# Shaping an antibody against an E. coli fimbrial protein

The target is a fimbrial family protein from Escherichia coli, possibly a single domain of it.

Target sequence: MEFGNVFINKINGTNYRQDAKYTLSCGNKASDDLQMQLKGNTAVINGETVLSTNIAGLGVRIENAADNSLFAVGENTWTPFNFNTQPQLKAVPVKQSGVQLTPSEFNASLTMVVDYQ

The binder is an antibody Fv with a heavy chain (HC) and a light chain (LC), each numbered sequentially.

Starting design: VH: QVQLVQSGAEVKKPGESVKVSCKASGYDFTKHALHWVRQAPGQGLEWMGWIRARSDSQQYNEKFKGRVTITADKSTSTAYMELSSLRSEDTAVYYCARLLRTETYWGQGTTVTVSS VL: DIQMTQSPSSLSASVGDRVTITCKASQNLNGLLAWYQQKPGKAPKLLISSATTLASGVPSRFSGSGSGTDFTLTISSLQPEDFATYFCQQKLRYPYTFGQGTKVEIK

Backbone model:
């Protein structure tokens, strides 16, 4: 996914919010009781654990689309779900208060791991 | 109906090992993780780790790393927890449990007493 | 590891009383908190999942509330069968951790 051109003065925790789409297909599913881990490099931005970017002080907040609440990221951190009511995810750039950013290209990455509960 | 039936009480001396079994029935043993949780007398609960029999994968609480081994036998639907180098602080009731988001199933508990 | 702190550690109450037990986590749990009831010599029983969801077969006098780091279990009108020890558990991150427990006793 791509955010396009992101203006530094417009980064406020809501601007540039994008759907983070994924497809989960299970041909021989043993159970609908699943759990999801979003693995990646993390940073603490404004007191929340988010995906780190290549730019210090700039991160990507992963959210539940239903209520824009923080979706947990990190090692050994799992969110339970049912296959039939899969989490809908959004991503939004966030910047640490009081940090000056310079214009630059940025990226972040994560690996989604899904397993049985 | 889901059942988890554990092996009987054990009395051990410091430095010995104990192996507790947990036989599952009423569900496909290979589908979900089986957890081990202990409770010292008058104390709270302490998570020890889990095994997923389908993939023979485990995760352990760092506190017990090097002393705890969790295994499973798919053919008998039985999980095992072995704790080595026992100390008096390991005196507790040991539970196996299936800990899903909305429901839990627990074994009856196995009392392990470590005394000199 | 996520630290879980319950209060009070014990309380005395009468049948019919409203009882409130609190649980504080060392970090945001994203609502992934469970409440258990345990009677002497028995395994824990799930009361509340995901901070607020009543488990199957649990009487409606039990309720859970809270978010972030602060959570509450409420028993609206205490019954004789409710005298037990209650534990919270975070289910966000391994290792799973539990509160130290709150013993509810007959006054």
């Amino acid at each position: 996914m791509e955010f396009g051109n992101v203006f530094i003065n417009k980064i406020n925790g809501t601007n540039y919010r994008q759907d983070a789409k994924y497809t989960l297909s299970c041909g021989n599913k043993a159970s609908d009781d699943l759990q999801m881990q979003l693995k990646g490099n993390t940073a603490v931005i404004n007191g929340e654990t988010v995906l780190s970017t290549n730019i210090a002080g700039l991160g990507v907040r992963i959210e539940n689309a239903a209520d824009n609440s923080l979706f947990a990221v990190g090692e050994n951190t799992w969110t339970p779900f049912n296959f039939n009511t899969q989490p809908q995810l959004k991503a939004v750039p966030v910047k640490q208060s009081g940090v000056q950013l310079t214009p630059s290209e940025f990226n972040a990455s994560l690996t989604m791991v899904v397993d049985y509960q | 109906q889901v059942q988890l039936v554990q092996s009987g009480a054990e009395v051990k001396k410091p430095g010995e090992s104990v192996k507790v079994s947990c036989k599952a029935s009423g569900y496909d043993f290979t589908k979900h993780a089986l957890h081990w949780v202990r409770q010292a007398p008058g104390q709270g609960l302490e998570w020890m780790g889990w095994i997923r029999a389908r993939s023979d994968s485990q995760q352990y609480n760092e506190k017990f790393k090097g002393r705890v081994t969790i295994t499973a036998d798919k053919s008998t639907s039985t999980a095992y927890m072995e704790l080595s180098s026992l100390r008096s602080e390991d005196t507790a009731v040991y539970y196996c449990a299936r800990l899903l988001r909305t429901e839990t199933y627990w074994g009856q508990g196995t009392t392990v007493t470590v005394s000199s | 590891d996520i630290q879980m702190t319950q209060s009070p550690s014990s309380l005395s109450a009468s049948v019919g009383d409203r009882v409130t037990i609190t649980c504080k986590a060392s970090q945001n749990l994203n609502g992934l908190l469970a409440w258990y009831q345990q009677k002497p010599g028995k395994a824990p029983k799930l009361l509340i999942s995901s901070a607020t969801t009543l488990a199957s077969g649990v009487p409606s006098r039990f309720s859970g509330s809270g978010s972030g780091t602060d959570f509450t279990l409420t028993i609206s009108s205490l019954q004789p069968e409710d005298f037990a020890t209650y534990f919270c558990q975070q289910k966000l991150r391994y290792p799973y951790t539990f509160g130290q427990g709150t013993k509810v006793e007959i006054k």

The site spans strands and loops around N28–Q35, L70–P80 and D115–Q117. Residues without an HC or LC label are the target's. All structures and binding effects here come from computation, not measurement. Each round makes substitutions in the template, the best design so far.

## Round 1: HC H32F

HC H32, in CDR-H1, hydrogen-bonds to S31 and rests against S31 and Q117. Would HC H32F lose grip on the target?

Yes, its predicted grip loosens. No reliable pose emerges, but phenylalanine lacks histidine's hydrogen-bonding nitrogens, which may matter here.

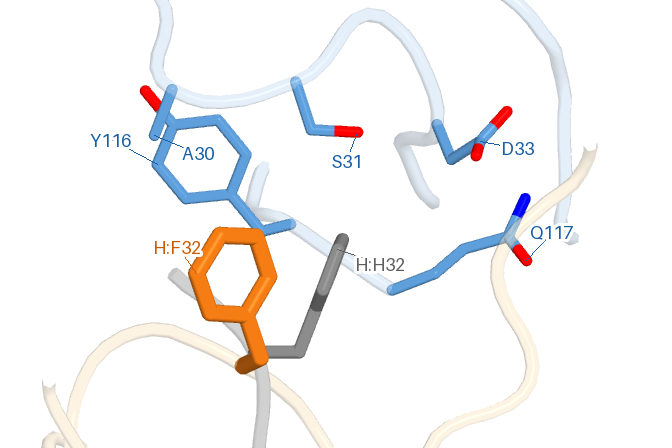
HC H32F near target S31 and Q117, with the old side chain gray, the new one orange and target residues blue. In every panel, a dashed line is a polar contact in that particular model; the text follows the consensus of the predictions, so the two can differ.

## Round 2: HC L100Y

HC L100, in CDR-H3, lies against Q117. Is binding diminished in the HC L100Y variant?

Yes, predicted binding is greatly diminished. The binder's placement becomes uncertain; perhaps the ring is too bulky.

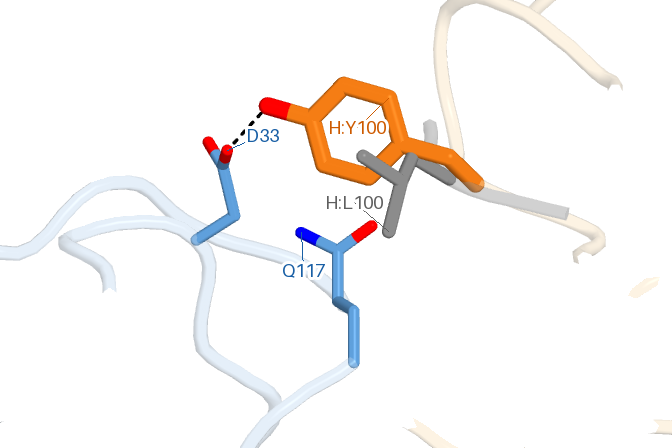
HC L100Y with target D33 and Q117.

## Round 3: LC R93F

LC R93, in CDR-L3, contacts N76 and hydrogen-bonds to T77. If I introduce LC R93F, does binding go down?

Yes, it is predicted to drop. Without a dependable pose, one can only suspect that these polar neighbours prefer a polar partner.

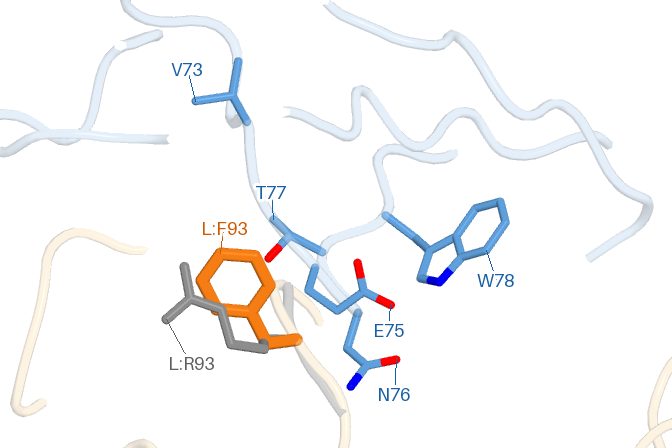
LC R93F, laid onto the earlier design's pose, with target N76 and T77.

## Round 4: HC R54K and LC L92V

HC R54, in CDR-H2, grazes N28, A30 and Y116. LC L92, in CDR-L3, sits against T77 and shares a backbone hydrogen bond with W78. How do HC R54K and LC L92V rate together?

Very harmful, by prediction. The complex cannot be modelled with confidence, and neither substitution can be blamed individually.

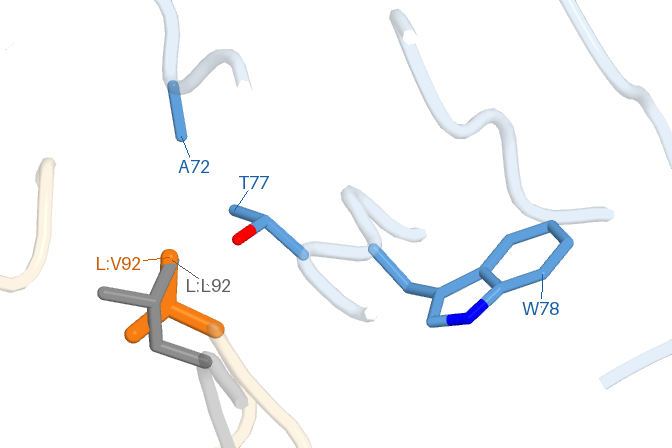
LC L92V with target A72, T77 and W78.

## Round 5: HC A33L

HC A33, in CDR-H1, pairs backbone to backbone with Q117. I need a binder at least as good as the template; does HC A33L clear that bar?

No, it is predicted to fall short. Its pose is unresolved, but such a close backbone approach may leave little room for leucine.

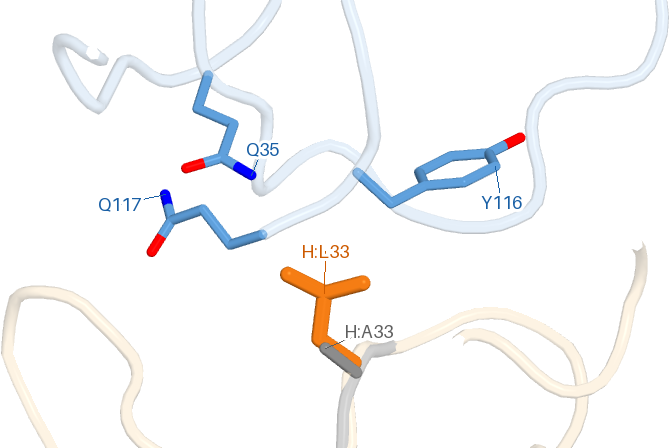
HC A33L with target Q35, Y116 and Q117.

## Round 6: HC R101S

HC R101, in CDR-H3, leans on P80 and hydrogen-bonds to Q117 through its backbone. Would HC R101S weaken the grip?

No, the modelled grip tightens greatly, and this becomes the template. Serine keeps both contacts and adds a hydrogen bond to Q117. That extra bond does not persist in later templates, so shedding a long, charged side chain may matter more.

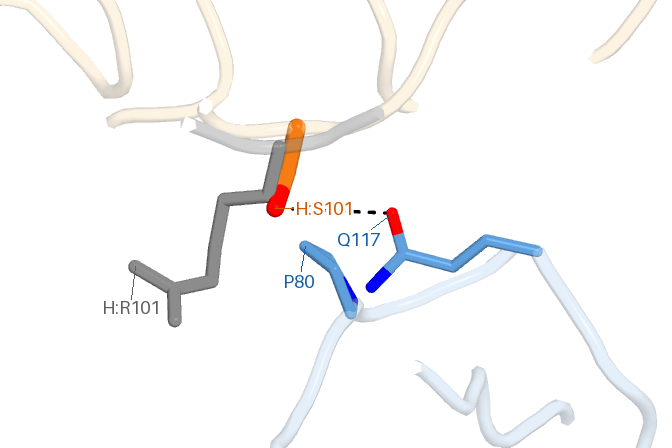
HC R101S with target P80 and Q117.

## Round 7: LC N30T

LC N30, in CDR-L1, only brushes L70, F71 and A72. Does LC N30T diminish binding?

No, predicted binding is enhanced, and the substitution is carried forward. Threonine settles against L70 and A72, probably because its methyl group suits these nonpolar residues. Elsewhere, HC R52 loses its packing against D115.

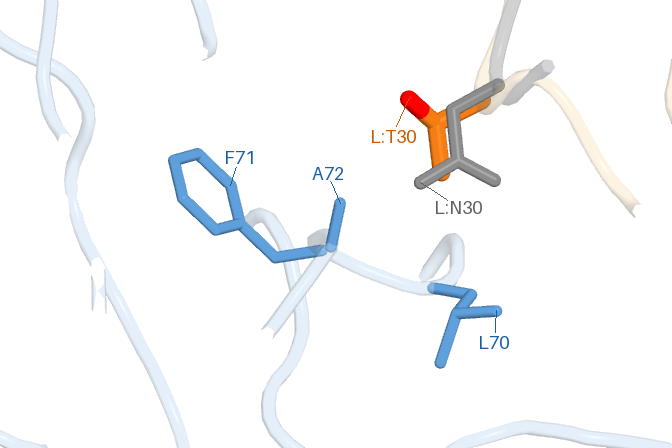
LC N30T with target L70, F71 and A72.

## Round 8: HC H32F

In the current template, HC H32 hydrogen-bonds to S31 and the Q117 backbone and contacts D33 and Q117. If I introduce HC H32F now, does binding go down?

Yes, the prediction drops steeply. Phenylalanine touches S31, Y116 and Q117 but makes neither hydrogen bond, suggesting that ring packing cannot replace them.

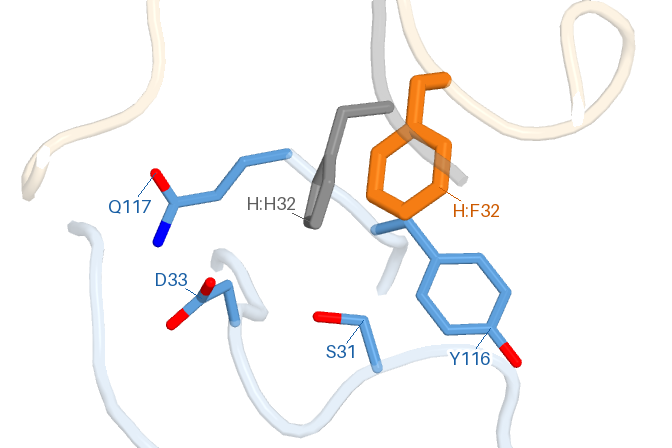
HC H32F with target S31, D33, Y116 and Q117.

## Round 9: HC L100N

HC L100 now makes only glancing contact with D33 and Q117. How does HC L100N rate?

Strongly harmful, as computed. Asparagine gains a hydrogen bond to D33, but HC H32 loses its contact with D33 and its bond to S31. With both tyrosine and asparagine faring badly, leucine's nonpolar shape may be supporting its neighbours.

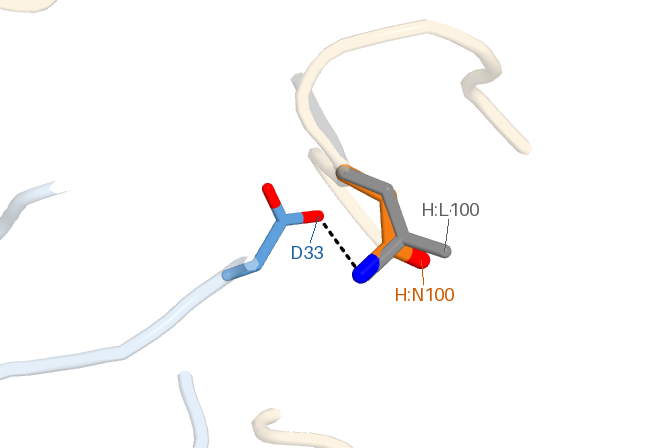
HC L100N with target D33, the old binder laid onto the new pose.

## Round 10: LC Y94S

LC Y94, in CDR-L3, rests on W78 and forms a backbone hydrogen bond with N76. Is LC Y94S at least as good as the template?

No, its predicted binding falls short. Serine keeps no steady contact with the target, so the ring probably helps hold the backbone bond in place.

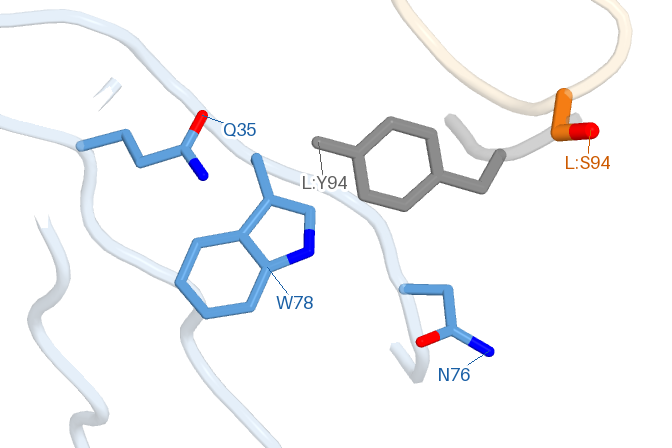
LC Y94S with target Q35, N76 and W78.

## Round 11: HC L100F and LC Y94K

HC L100 skims D33 and Q117, while LC Y94 holds N76 and W78. Would HC L100F with LC Y94K lose grip?

Yes, the expected grip loosens sharply, and no trustworthy pose is found. Both positions have suffered from other substitutions, so either or both could be responsible.

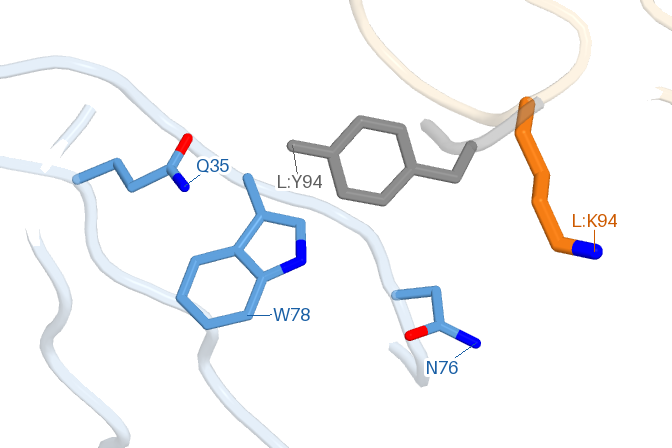
LC Y94K with target Q35, N76 and W78.

## Round 12: HC A33D

HC A33 still makes its backbone bond with Q117. Is binding diminished by HC A33D?

Yes, severely, in the prediction. Aspartate keeps that bond and adds one to Q35, but the bonds from HC H32 to S31 and from HC R52 to the Y116 backbone disappear. As with leucine, a larger side chain may crowd this spot.

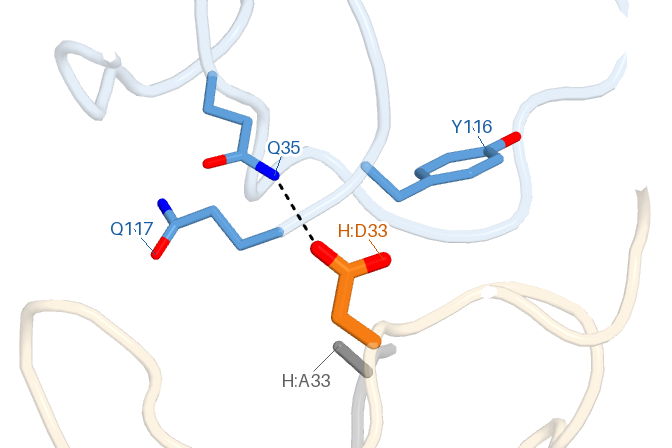
HC A33D with target Q35, Y116 and Q117.

## Round 13: LC L92Y

LC L92 lies against T77, its backbone bonded to W78. If I introduce LC L92Y, does binding go down?

Yes, computed binding falls a long way. Tyrosine contacts A72 instead, the W78 bond is lost and the pose shifts. The ring probably cannot fit while the backbones stay paired.

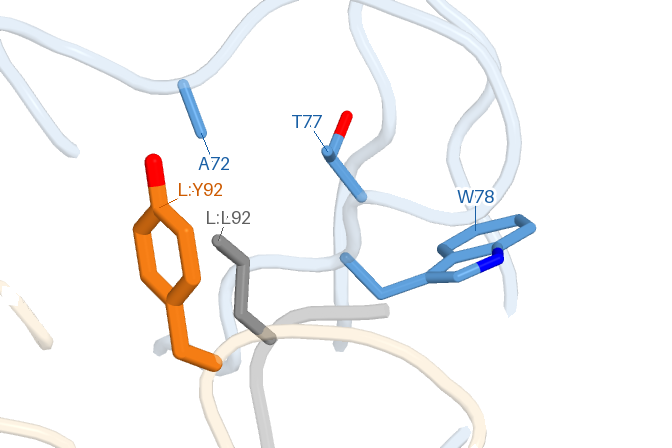
LC L92Y with target A72, T77 and W78.

## Round 14: HC R54Y and LC L32R

HC R54 now contacts A30 and Y116, and LC L32, in CDR-L1, covers T79 and P80. How does the pair HC R54Y and LC L32R rate?

Harmful, the prediction suggests. The tyrosine hydrogen-bonds to D115 and touches Y116 but leaves A30. The arginine keeps only P80, and LC T30 loses A72. These mixed changes do not single out a cause.

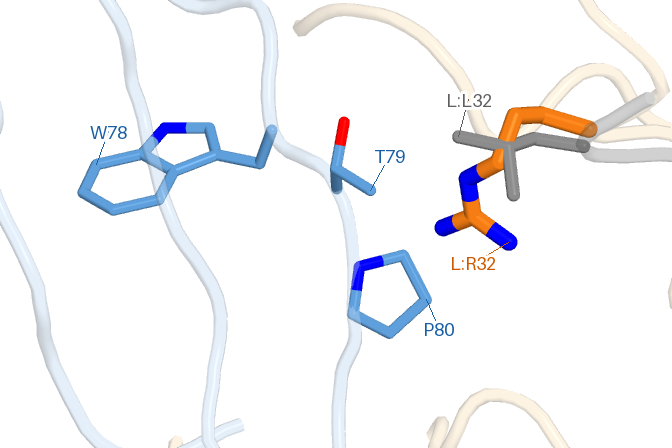
LC L32R with target W78, T79 and P80.

## Round 15: HC S101D and LC Y94I

HC S101 contacts P80, with a backbone bond to Q117, and LC Y94 engages N76 and W78. Does HC S101D with LC Y94I match the template?

No, it is expected to fall short. Aspartate retains serine's contacts, whereas isoleucine loses W78 and scarcely reaches N76. That echoes round 10, though the new negative charge could also contribute.

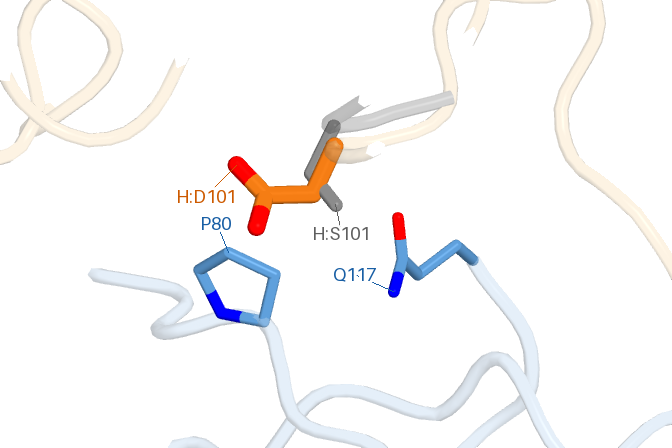
HC S101D with target P80 and Q117.

## Round 16: HC K31I and HC L99M

HC K31, in CDR-H1, touches A30, while HC L99, in CDR-H3, has no lasting target contact. Would HC K31I with HC L99M loosen the grip?

No, the predicted grip tightens, and both enter the template. Isoleucine spans A30 and Y116, and HC H32 also reaches Y116, although HC R54 loses its packing on both. Methionine makes no steady contact. Nonpolar packing is a plausible explanation, but neither substitution is tested alone.

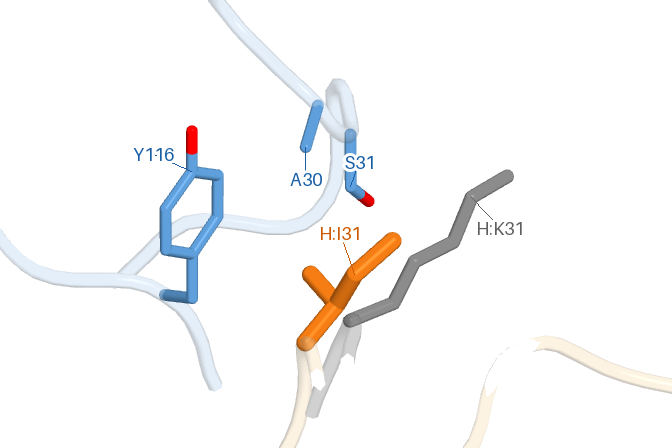
HC K31I with target A30, S31 and Y116.

## Round 17: HC Q59H

HC Q59, in CDR-H2, hydrogen-bonds to N76 in the starting design but now merely grazes it. Is binding diminished with HC Q59H?

No, predicted binding is about the same, and the template stays. Histidine's contact with N76 is equally faint, so this position probably contributes little.

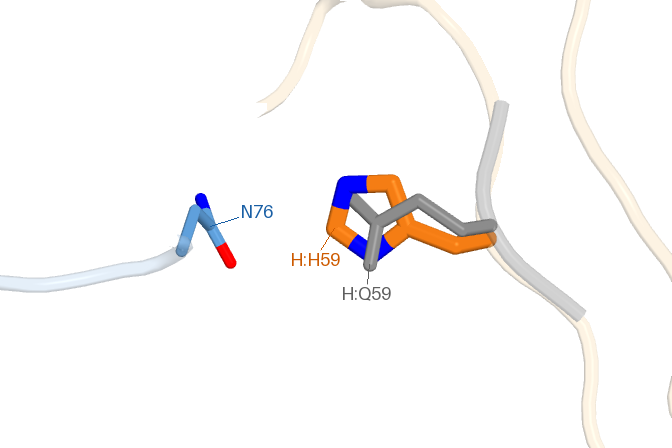
HC Q59H with target N76.

## What the target wants

The best design carries HC K31I, HC L99M, HC R101S and LC N30T. It is predicted to bind far better than the start, with a confidently modelled interface.

Final design: VH: QVQLVQSGAEVKKPGESVKVSCKASGYDFTIHALHWVRQAPGQGLEWMGWIRARSDSQQYNEKFKGRVTITADKSTSTAYMELSSLRSEDTAVYYCARMLSTETYWGQGTTVTVSS VL: DIQMTQSPSSLSASVGDRVTITCKASQNLTGLLAWYQQKPGKAPKLLISSATTLASGVPSRFSGSGSGTDFTLTISSLQPEDFATYFCQQKLRYPYTFGQGTKVEIK

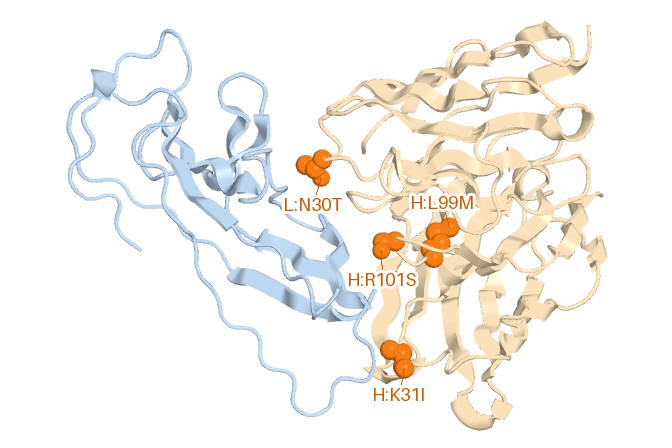
The final complex, with the target pale blue, the binder pale orange and side chains that differ from the start as orange spheres.

The predictions favor two anchors built around backbone hydrogen bonds. At the first, Q117 pairs with the backbones of HC A33 and HC S101, where small, uncharged side chains do best. HC H32 supplies a polar ring that bonds to S31 and Q117, and HC R52, never varied, forms a salt bridge with D115. Leucine remains the preferred residue at HC 100 despite little direct contact.

At the second, CDR-L3 runs along N76–W78. The predictions favor leucine at LC 92, a polar arginine at LC 93 and tyrosine's ring against W78 at LC 94.

Around these anchors, modest nonpolar surfaces appear useful: LC T30 on L70 and A72, LC L32 on P80, and possibly HC I31 on A30 and Y116. The results argue against enlarging HC A33, putting rings at HC 100 or LC 92, swapping polar contacts for phenylalanine, or gaining a hydrogen bond at the expense of established ones.